# A nanobody against an alphaproteobacterial acyltransferase

The target was an acyltransferase from Alphaproteobacteria, possibly a single domain of the enzyme.

Target sequence: MRGKLLFFLGAFANGSGSKIVFGRGLRMINSKALKLGERVNFGVMARLECYGQNDAPETLISIGSGTSFGDYCHIGSTTGVKIGRNVLGGSNILIVDHNHGSPSSDLKNKISLEPRNRPLSSKGPITINDNVWIGDNCVILSGVEIGEGAIIAANSVVTSDVAPFELFIKR

Starting nanobody, numbered sequentially like the target: QVQLQESGGGLVQPGGSLRLSCAASGDVSSIALMGWYRQSPGKQRELVATIIRGRGIMHVYSVKGRFTISRENAKNAWYLQMNSLKPEDTGVYYCHALDKSNEQSWGQGTQVTVSS

Computed backbone of the complex, before any changes:
């Protein structure tokens, strides 16, 4: 019951009082780099992790009004994750805009020793436009833009741009 | 497997209306997503509207304000109400289903022609 956490940064500054809801077990890193619209919802065990300077003014995760995700969703950002309005996501979704060498704890079991000779890299920020639907268990990787109204089928891995209103299925 | 059959296409004047129907048979309980696509001459098949089962009936805006997808609960059918039709809406319209295993099913297509 008391696992819910109201997040105030975007909604508090506006004064409109729109409810932002998280289920129990929310984890946040550097919440000052997180911007949330009105009526944003996440289920239990959400992780919103901004990997930048704690006092930096830039936004690393932004989520538009009316966007909702299910349980066990994880968003990790080093260069930027922008999620639009009225995006509807399922559960167990991973959205990560960085690769090898990331400090993300979710990736520590996936870190390959071979890439340590590479500089830290990202293909760039992730943009998920308005009215996108994302099925359960999807993975969205750095540098992609998902067009307005696209549908990402369950169990898909998105490594390239998705056109507006495209049904994307890739395992 | 799911089999899909469209009906309701035809010739109509600009500004007119048509209602497309899709009847589904076979393993219909496995359908997770149901919708309509179209293919205009010389173009790729594109999404028109969709409903995602278990998450509600939602209208995807590929033809904003003019088309409405709906589902009939008593039948294994869904519909596309097309209003204010324009010549650029001309094409073959396909009903589409995606099952819980991400297998796609398509109808044979029904021609819609908007012409004076």
């Amino acid at each position: 019951m008391r696992g819910k956490l109201l997040f105030f940064l975007g909604a508090f500054a506006n004064g409109s009082g729109s409810k932002i809801v998280f289920g129990r077990g929310l984890r946040m890193i550097n919440s000052k780099a997180l911007k949330l619209g009105e009526r944003v919802n996440f289920g239990v065990m959400a992780r919103l992790e901004c990997y930048g300077q704690n006092d930096a003014p830039e936004t690393l995760i932004s989520i538009g009004s009316g966007t909702s995700f299910g349980d066990y969703c994880h968003i990790g950002s080093t260069t930027g994750v922008k999620i639009g309005r009225n995006v509807l996501g399922g559960s167990n979704i991973l959205i990560v805009d960085h690769n090898h060498g990331s400090p993300s704890s979710d990736l520590k079991n996936k870190i390959s020793l071979e890439p340590r000779n590479r500089p830290l890299s990202s293909k760039g920020p992730i943009t998920i436009n308005d009215n996108v639907w994302i099925g359960d268990n999807c993975v969205i990787l750095s540098g992609v833009e998902i067009g307005e109204g696209a549908i990402i089928a369950a169990n898909s891995v998105v490594t390239s741009d998705v056109a507006p209103f495209e049904l994307f299925i890739k395992r | 497997q799911v089999q899909l059959q469209e009906s309701g296409g035809g010739l109509v004047q600009p500004g007119g209306s048509l209602r497309l129907s899709c009847a589904a048979s076979g393993d219909v309980s496995s359908i997770a997503l149901m919708g309509w696509y179209r293919q205009s001459p010389g173009k790729q098949r594109e999404l028109v509207a969709t409903i995602i089962r278990g998450r509600g009936i939602m209208h995807v805006y590929s033809v904003k304000g003019r088309f409405t997808i709906s589902r009939e609960n008593a039948k294994n059918a869904w519909y596309l109400q097309m209003n204010s039709l324009k010549p650029e809406d001309t094409g073959v319209y396909y009903c589409h289903a995606l099952d819980k295993s991400n297998e796609q099913s398509w109808g044979q297509g029904t021609q819609v022609t908007v012409s004076s």

All structures and outcomes described here were computed, and none rests on a binding measurement.

## CDR2 and the target's L88 and W133

The first variant, R55S+L98A, shortened two nanobody side chains. R55 in CDR2 had rested against the target's L88 and W133, while L98 in CDR3 had grazed its A153, L167 and I169. The pair was predicted to impair binding severely, leaving the starting design as the incumbent, the best so far. No reliable pose emerged. Both mutations removed nonpolar surface, but their effects could not be separated.

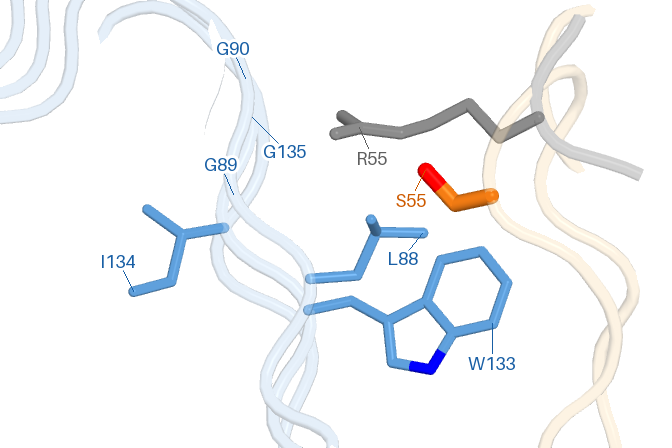
R55S laid onto the earlier design's pose near the target's L88, G89, G90 and W133, with the old side chain gray, the new one orange and target residues blue. The close-ups each come from a single predicted structure, whose polar contacts are dashed; the text counts only contacts that most of the models share.

R55I+H96F replaced the same arginine along with CDR3's H96, which lay at the fringe of the target's L167. This variant scored far below the incumbent and could not be placed on the target with confidence. Isoleucine lacks arginine's reach and charge, and phenylalanine lacks histidine's polar ring atoms, so either change might have been responsible.

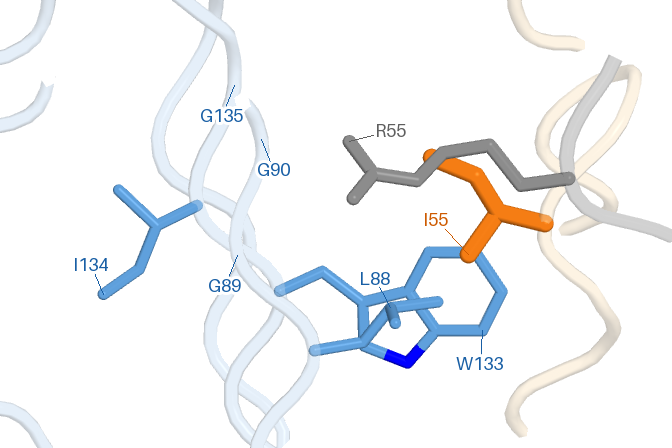
R55I laid onto the earlier design's pose near the target's L88, G89, G90 and W133.

In L33R+R55G, the removal of the arginine side chain beside the target's L88 and W133 came with a change to CDR1's L33, which brushed the target's I151 and L167. The calculation strongly disfavored the combination, and its binding geometry was uncertain. A charge beside aliphatic target residues could have been costly, as could a more flexible CDR2.

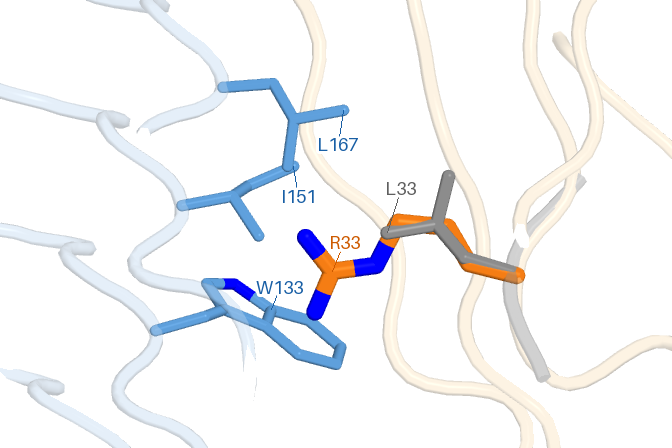
L33R laid onto the earlier design's pose near the target's W133, I151 and L167.

## CDR3 and the target's A153, A154, L167 and I169

L98F changed only the nanobody leucine that skimmed the target's A153, L167 and I169. It was predicted to bind much more weakly, and no dependable complex was obtained. The leucine's light contact may not have meant that there was room for a rigid aromatic ring.

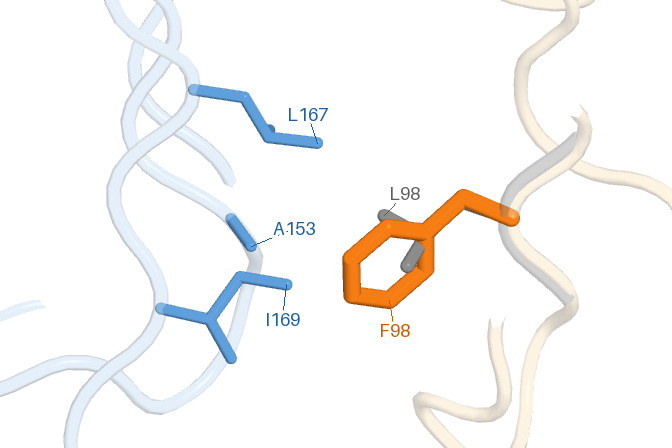
L98F laid onto the earlier design's pose near the target's A153, L167 and I169.

L98I+N102S altered that leucine together with the nanobody's N102, which hydrogen-bonded to the backbone of the target's A154 and lay against its I169. The result was computed to be highly unfavorable, with no trustworthy pose. Serine may have been too short to keep the hydrogen bond, although isoleucine's branching close to the backbone could also have interfered.

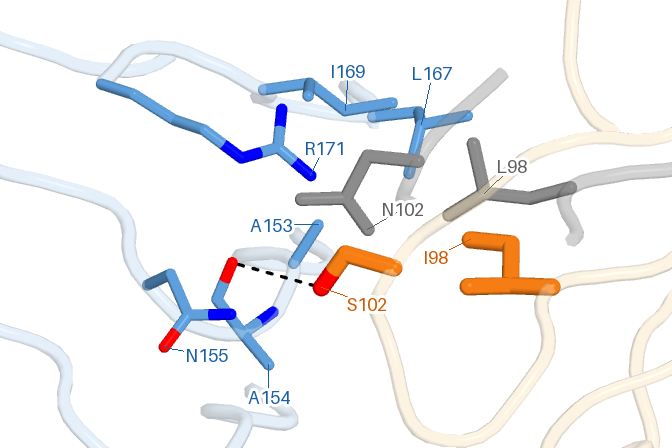
N102S and L98I with the target's A153, A154, L167 and I169.

N102G removed the side chain that met the target's A154 and I169, with no accompanying change. It scored far below the incumbent, and the nanobody's position was unresolved. Glycine offers no side-chain hydrogen bond and loosens a loop, so the asparagine plausibly helped hold CDR3 in place.

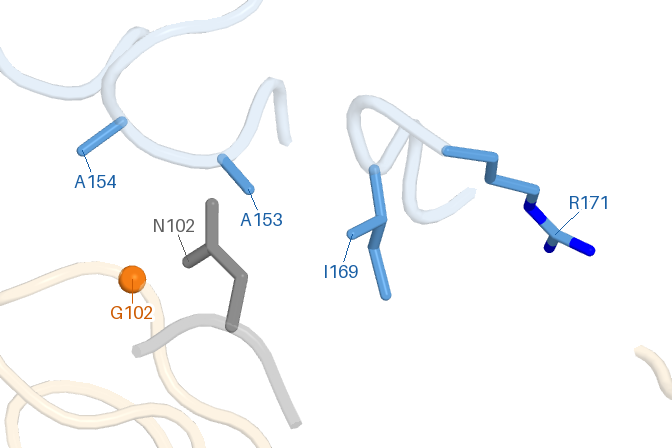
N102G with the target's A153, A154, I169 and R171.

Q104Y replaced a CDR3 glutamine that also leaned on the target's I169. A large impairment of binding was predicted, again without a credible pose. Tyrosine can pair well with isoleucine, but its ring may have been too bulky here. The starting design remained the incumbent.

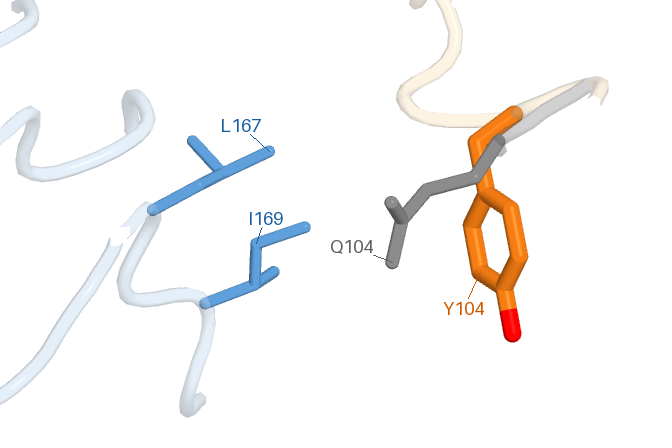
Q104Y laid onto the earlier design's pose near the target's L167 and I169.

## CDR1 and CDR2 around the target's W133 and I151

I52L exchanged a CDR2 isoleucine, which sat against the target's W133, for its isomer. The mutation was predicted to improve binding, and the variant became the incumbent. L52 kept the tryptophan contact, which the nanobody's T50 gained and its R55 lost. Moving the branch point one carbon outward probably let the side chain fit the flat indole ring better without sacrificing hydrophobicity.

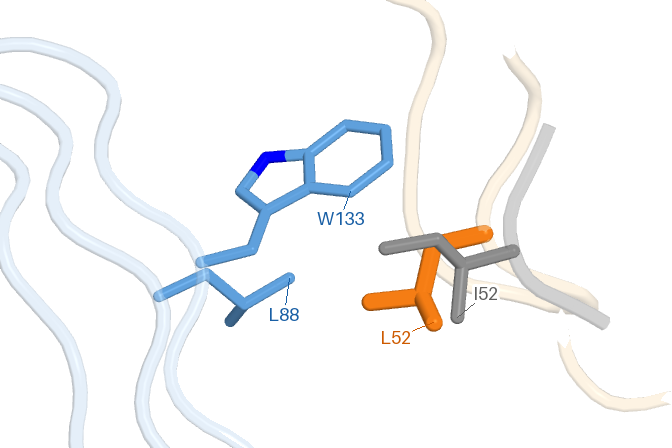
I52L with the target's L88 and W133.

T50M lengthened the CDR2 threonine that now touched the target's W133. This variant was predicted to bind far more weakly than the I52L incumbent. M50 contacted the target's I151 instead, and the nanobody's L33 lost its own contact with that residue. The methionine may have intruded on space that L33 had filled.

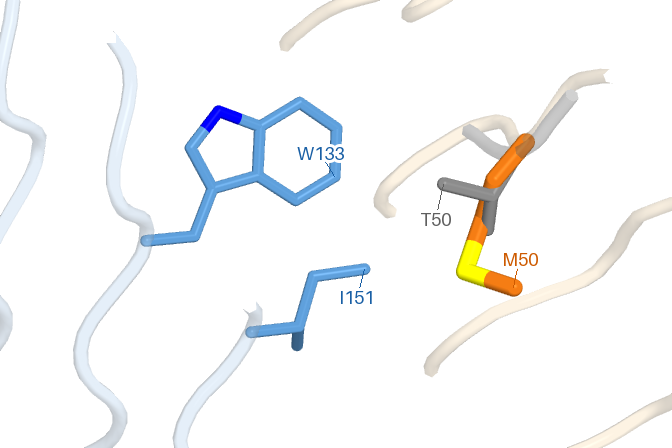
T50M with the target's W133 and I151.

L33F+G56T enlarged two nanobody residues: L33, which in the incumbent lay against the target's W133 and I151, and G56 in CDR2, which just reached W133. The calculation heavily disfavored the pair and gave no reliable arrangement of the complex. The ring might have crowded the interface, or threonine might have strained a turn that needed glycine.

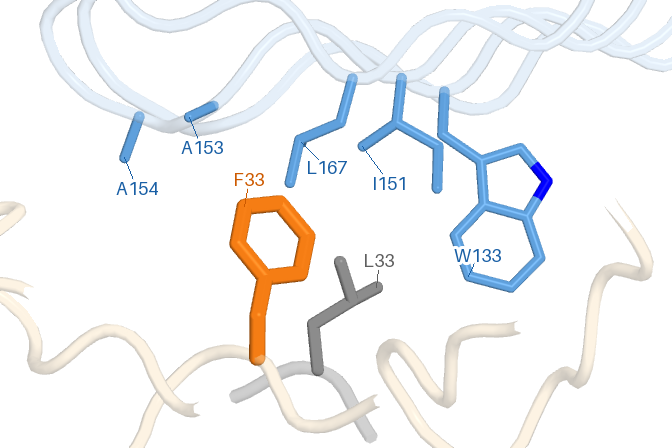
L33F with the target's W133, I151, A153 and L167.

A32N put a polar amide in place of a CDR1 alanine that had no consistent contact with the target. It scored above the incumbent and was carried forward alongside I52L. N32 made no consistent contact either, so the contacts did not explain the gain. An influence on the shape of CDR1 was one possibility.

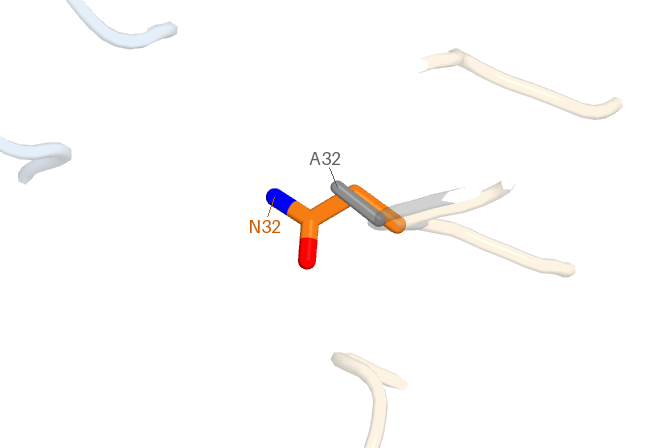
A32N, with no target residue close enough to be drawn.

## The target's A154 backbone

N102F substituted an aromatic ring for the CDR3 amide that hydrogen-bonded to the target's A154 and touched its I169. Binding was predicted to be much weaker, and the pose was indeterminate. Phenylalanine offered ample surface for the isoleucine but, like glycine, no side-chain hydrogen bond. Together, the two single mutations suggested that this position needed a polar group of suitable reach.

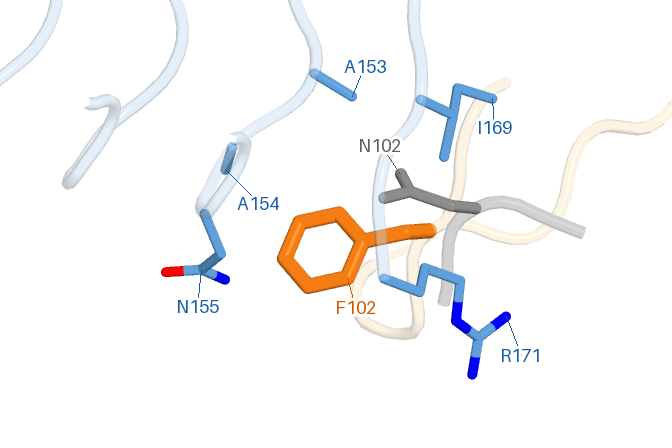
N102F with the target's A153, A154, N155 and I169.

## CDR2 across the target's L88, W133 and I151

L52F placed a ring where the nanobody's leucine met the target's W133. It was computed to be strongly unfavorable. F52 still contacted the tryptophan, so the contact list offered no explanation. Aromatic pairing requires a suitable distance and angle, which a site suited to leucine may not have allowed.

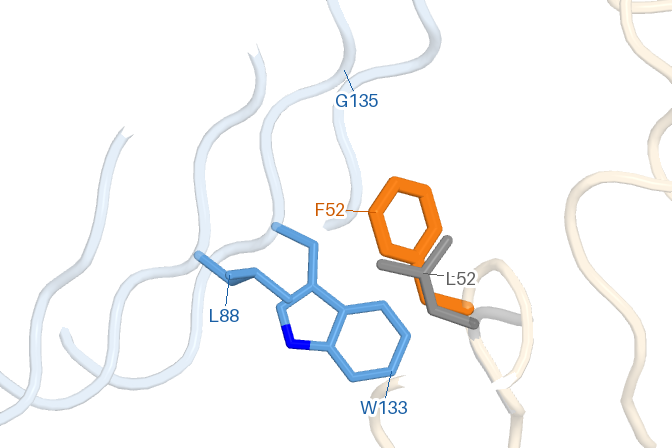
L52F with the target's L88, W133 and G135.

T50V swapped the hydroxyl of the nanobody threonine beside the target's W133 for a methyl group. The variant scored below the incumbent, though the drop was not as large as for methionine. V50 likewise contacted the target's I151 in place of W133. Since valine nearly matches threonine in size, the hydroxyl may have helped to orient this part of CDR2, with methionine's length adding a further penalty.

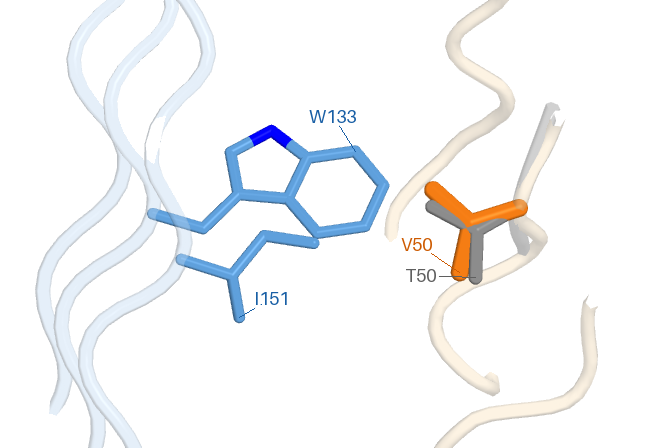
T50V with the target's W133 and I151.

R55S, now made alone, shortened a nanobody arginine that at this stage only skirted the target's L88 and G89. It was predicted to impair binding. S55 retained a faint contact with L88 but none with G89. The arginine's length or charge apparently mattered even when its direct contacts were sparse.

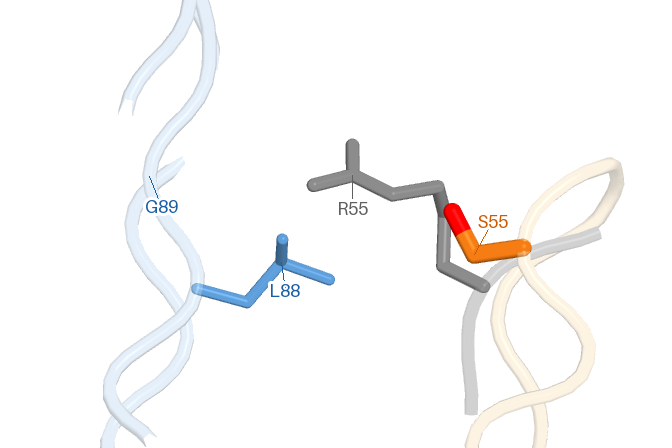
R55S with the target's L88 and G89.

R53I+L98M changed CDR2's R53, which had no persistent target contact, and CDR3's L98, which now rested on the target's L167. The variant was predicted to bind more tightly and became the incumbent, retaining I52L and A32N. I53 lightly touched the target's W133, and M98 kept the L167 contact.

The larger changes lay elsewhere. The nanobody's L52 reached the target's I151, and its R55 gained a hydrogen bond to the target's S68 and a contact with F69. Meanwhile, the nanobody's L33 and T50 left W133, and its M58 left the target's G149. Removing a charge at position 53 may have resettled CDR2, or flexible methionine may have eased the fit of CDR3. Neither mutation was tested alone, so the gain belonged to the pair.

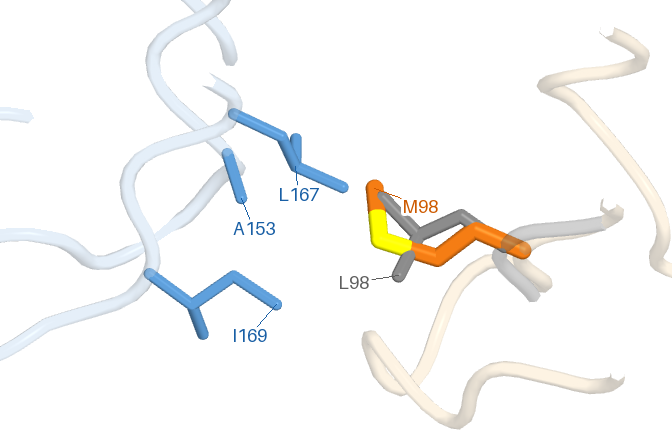
L98M with the target's A153, L167 and I169.

L52Y replaced the nanobody leucine that now bridged the target's W133 and I151. The calculation disfavored it by a wide margin. The pose shifted, and Y52 touched the target's L88 and W133 but not I151. The nanobody's M58 lost the target's L88, N131 and W133, while its L33 gained W133 and its Y61 and V63 gained the target's F165. As with phenylalanine, the ring was probably too bulky, and the new contacts did not appear to compensate.

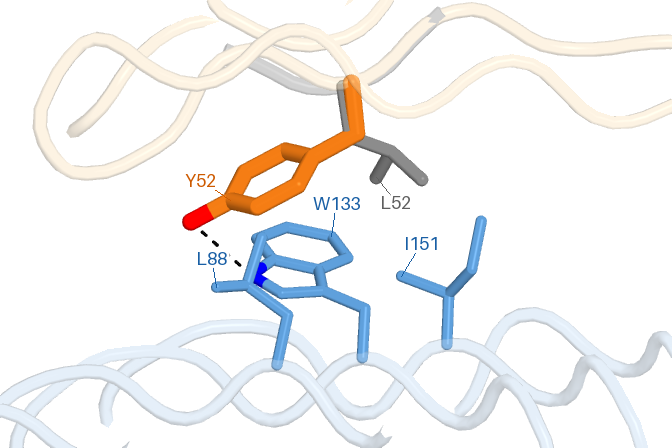
L52Y with the target's L88, W133 and I151.

## CDR2 and the target's S68 to G70 and G89 to G90

R55N shortened a nanobody arginine that by now hydrogen-bonded to the target's S68 and the backbone of G89, and lay along its F69, G70 and G90. The variant scored far below the incumbent. N55 had no stable target contact, and the pose moved. The nanobody's L52 lost the target's I151 and its M58 lost L88 and N131, although its T50 picked up W133 and I151 and its H59 picked up L88. Asparagine, like serine, is polar but presumably could not reach these glycine-containing loops, where backbone is accessible to a long side chain.

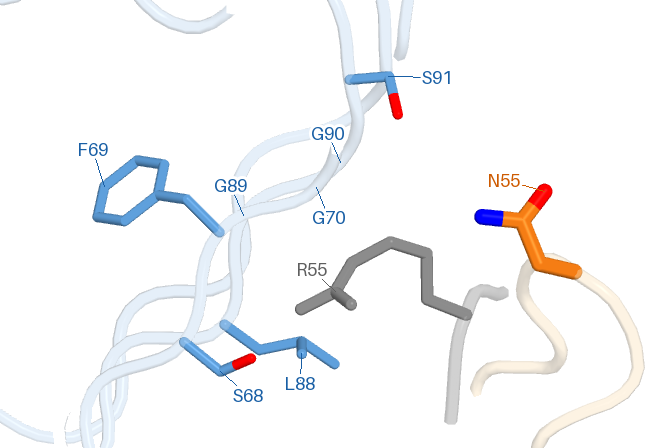
R55N with the target's S68, F69, G70, G89 and G90.

## The whole interface

The best design carried A32N+I52L+R53I+L98M. It scored far above the starting nanobody, and its interface was predicted with confidence.

Final sequence: QVQLQESGGGLVQPGGSLRLSCAASGDVSSINLMGWYRQSPGKQRELVATILIGRGIMHVYSVKGRFTISRENAKNAWYLQMNSLKPEDTGVYYCHAMDKSNEQSWGQGTQVTVSS

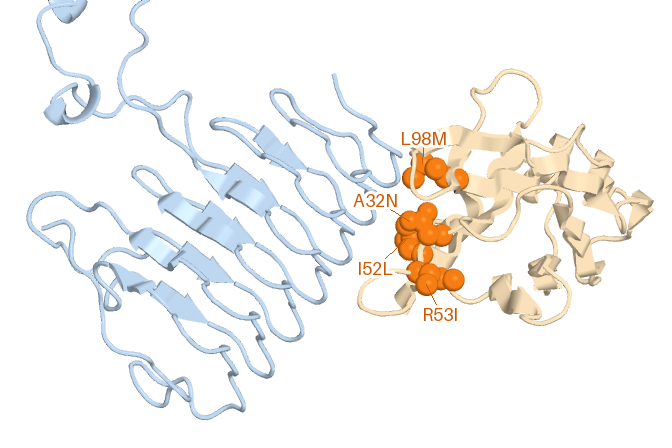
The final complex, with the target pale blue, the nanobody pale orange and the side chains that differ from the start as orange spheres.

Against this target, the predictions favored aliphatic side chains on a hydrophobic center, flanked by polar anchors. At the center, the nanobody's L52 spanned the target's W133 and I151, with leucine preferred to isoleucine and to both aromatics tried. Its L33 also met I151, and its M98 met the target's L167. The anchors were the nanobody's R55, a long hydrogen-bond donor reaching the target's S68 and G89, and its N102, a compact amide at the A154 backbone.

The nanobody's M58 covered the target's L88, N131 and W133, and framework residues L47, V60 and S62 surrounded the target's F165, but none of these was varied. Away from firm contacts, the calculation favored a small polar threonine at nanobody position 50 and asparagine at 32, while I53 was supported only in combination with M98.

The predictions argued against shortening R55, removing the amide of N102, making position 50 hydrophobic, or placing aromatic rings at nanobody positions 52, 98, 102 or 104. Even beside hydrophobic target residues, they favored a close fit over added bulk.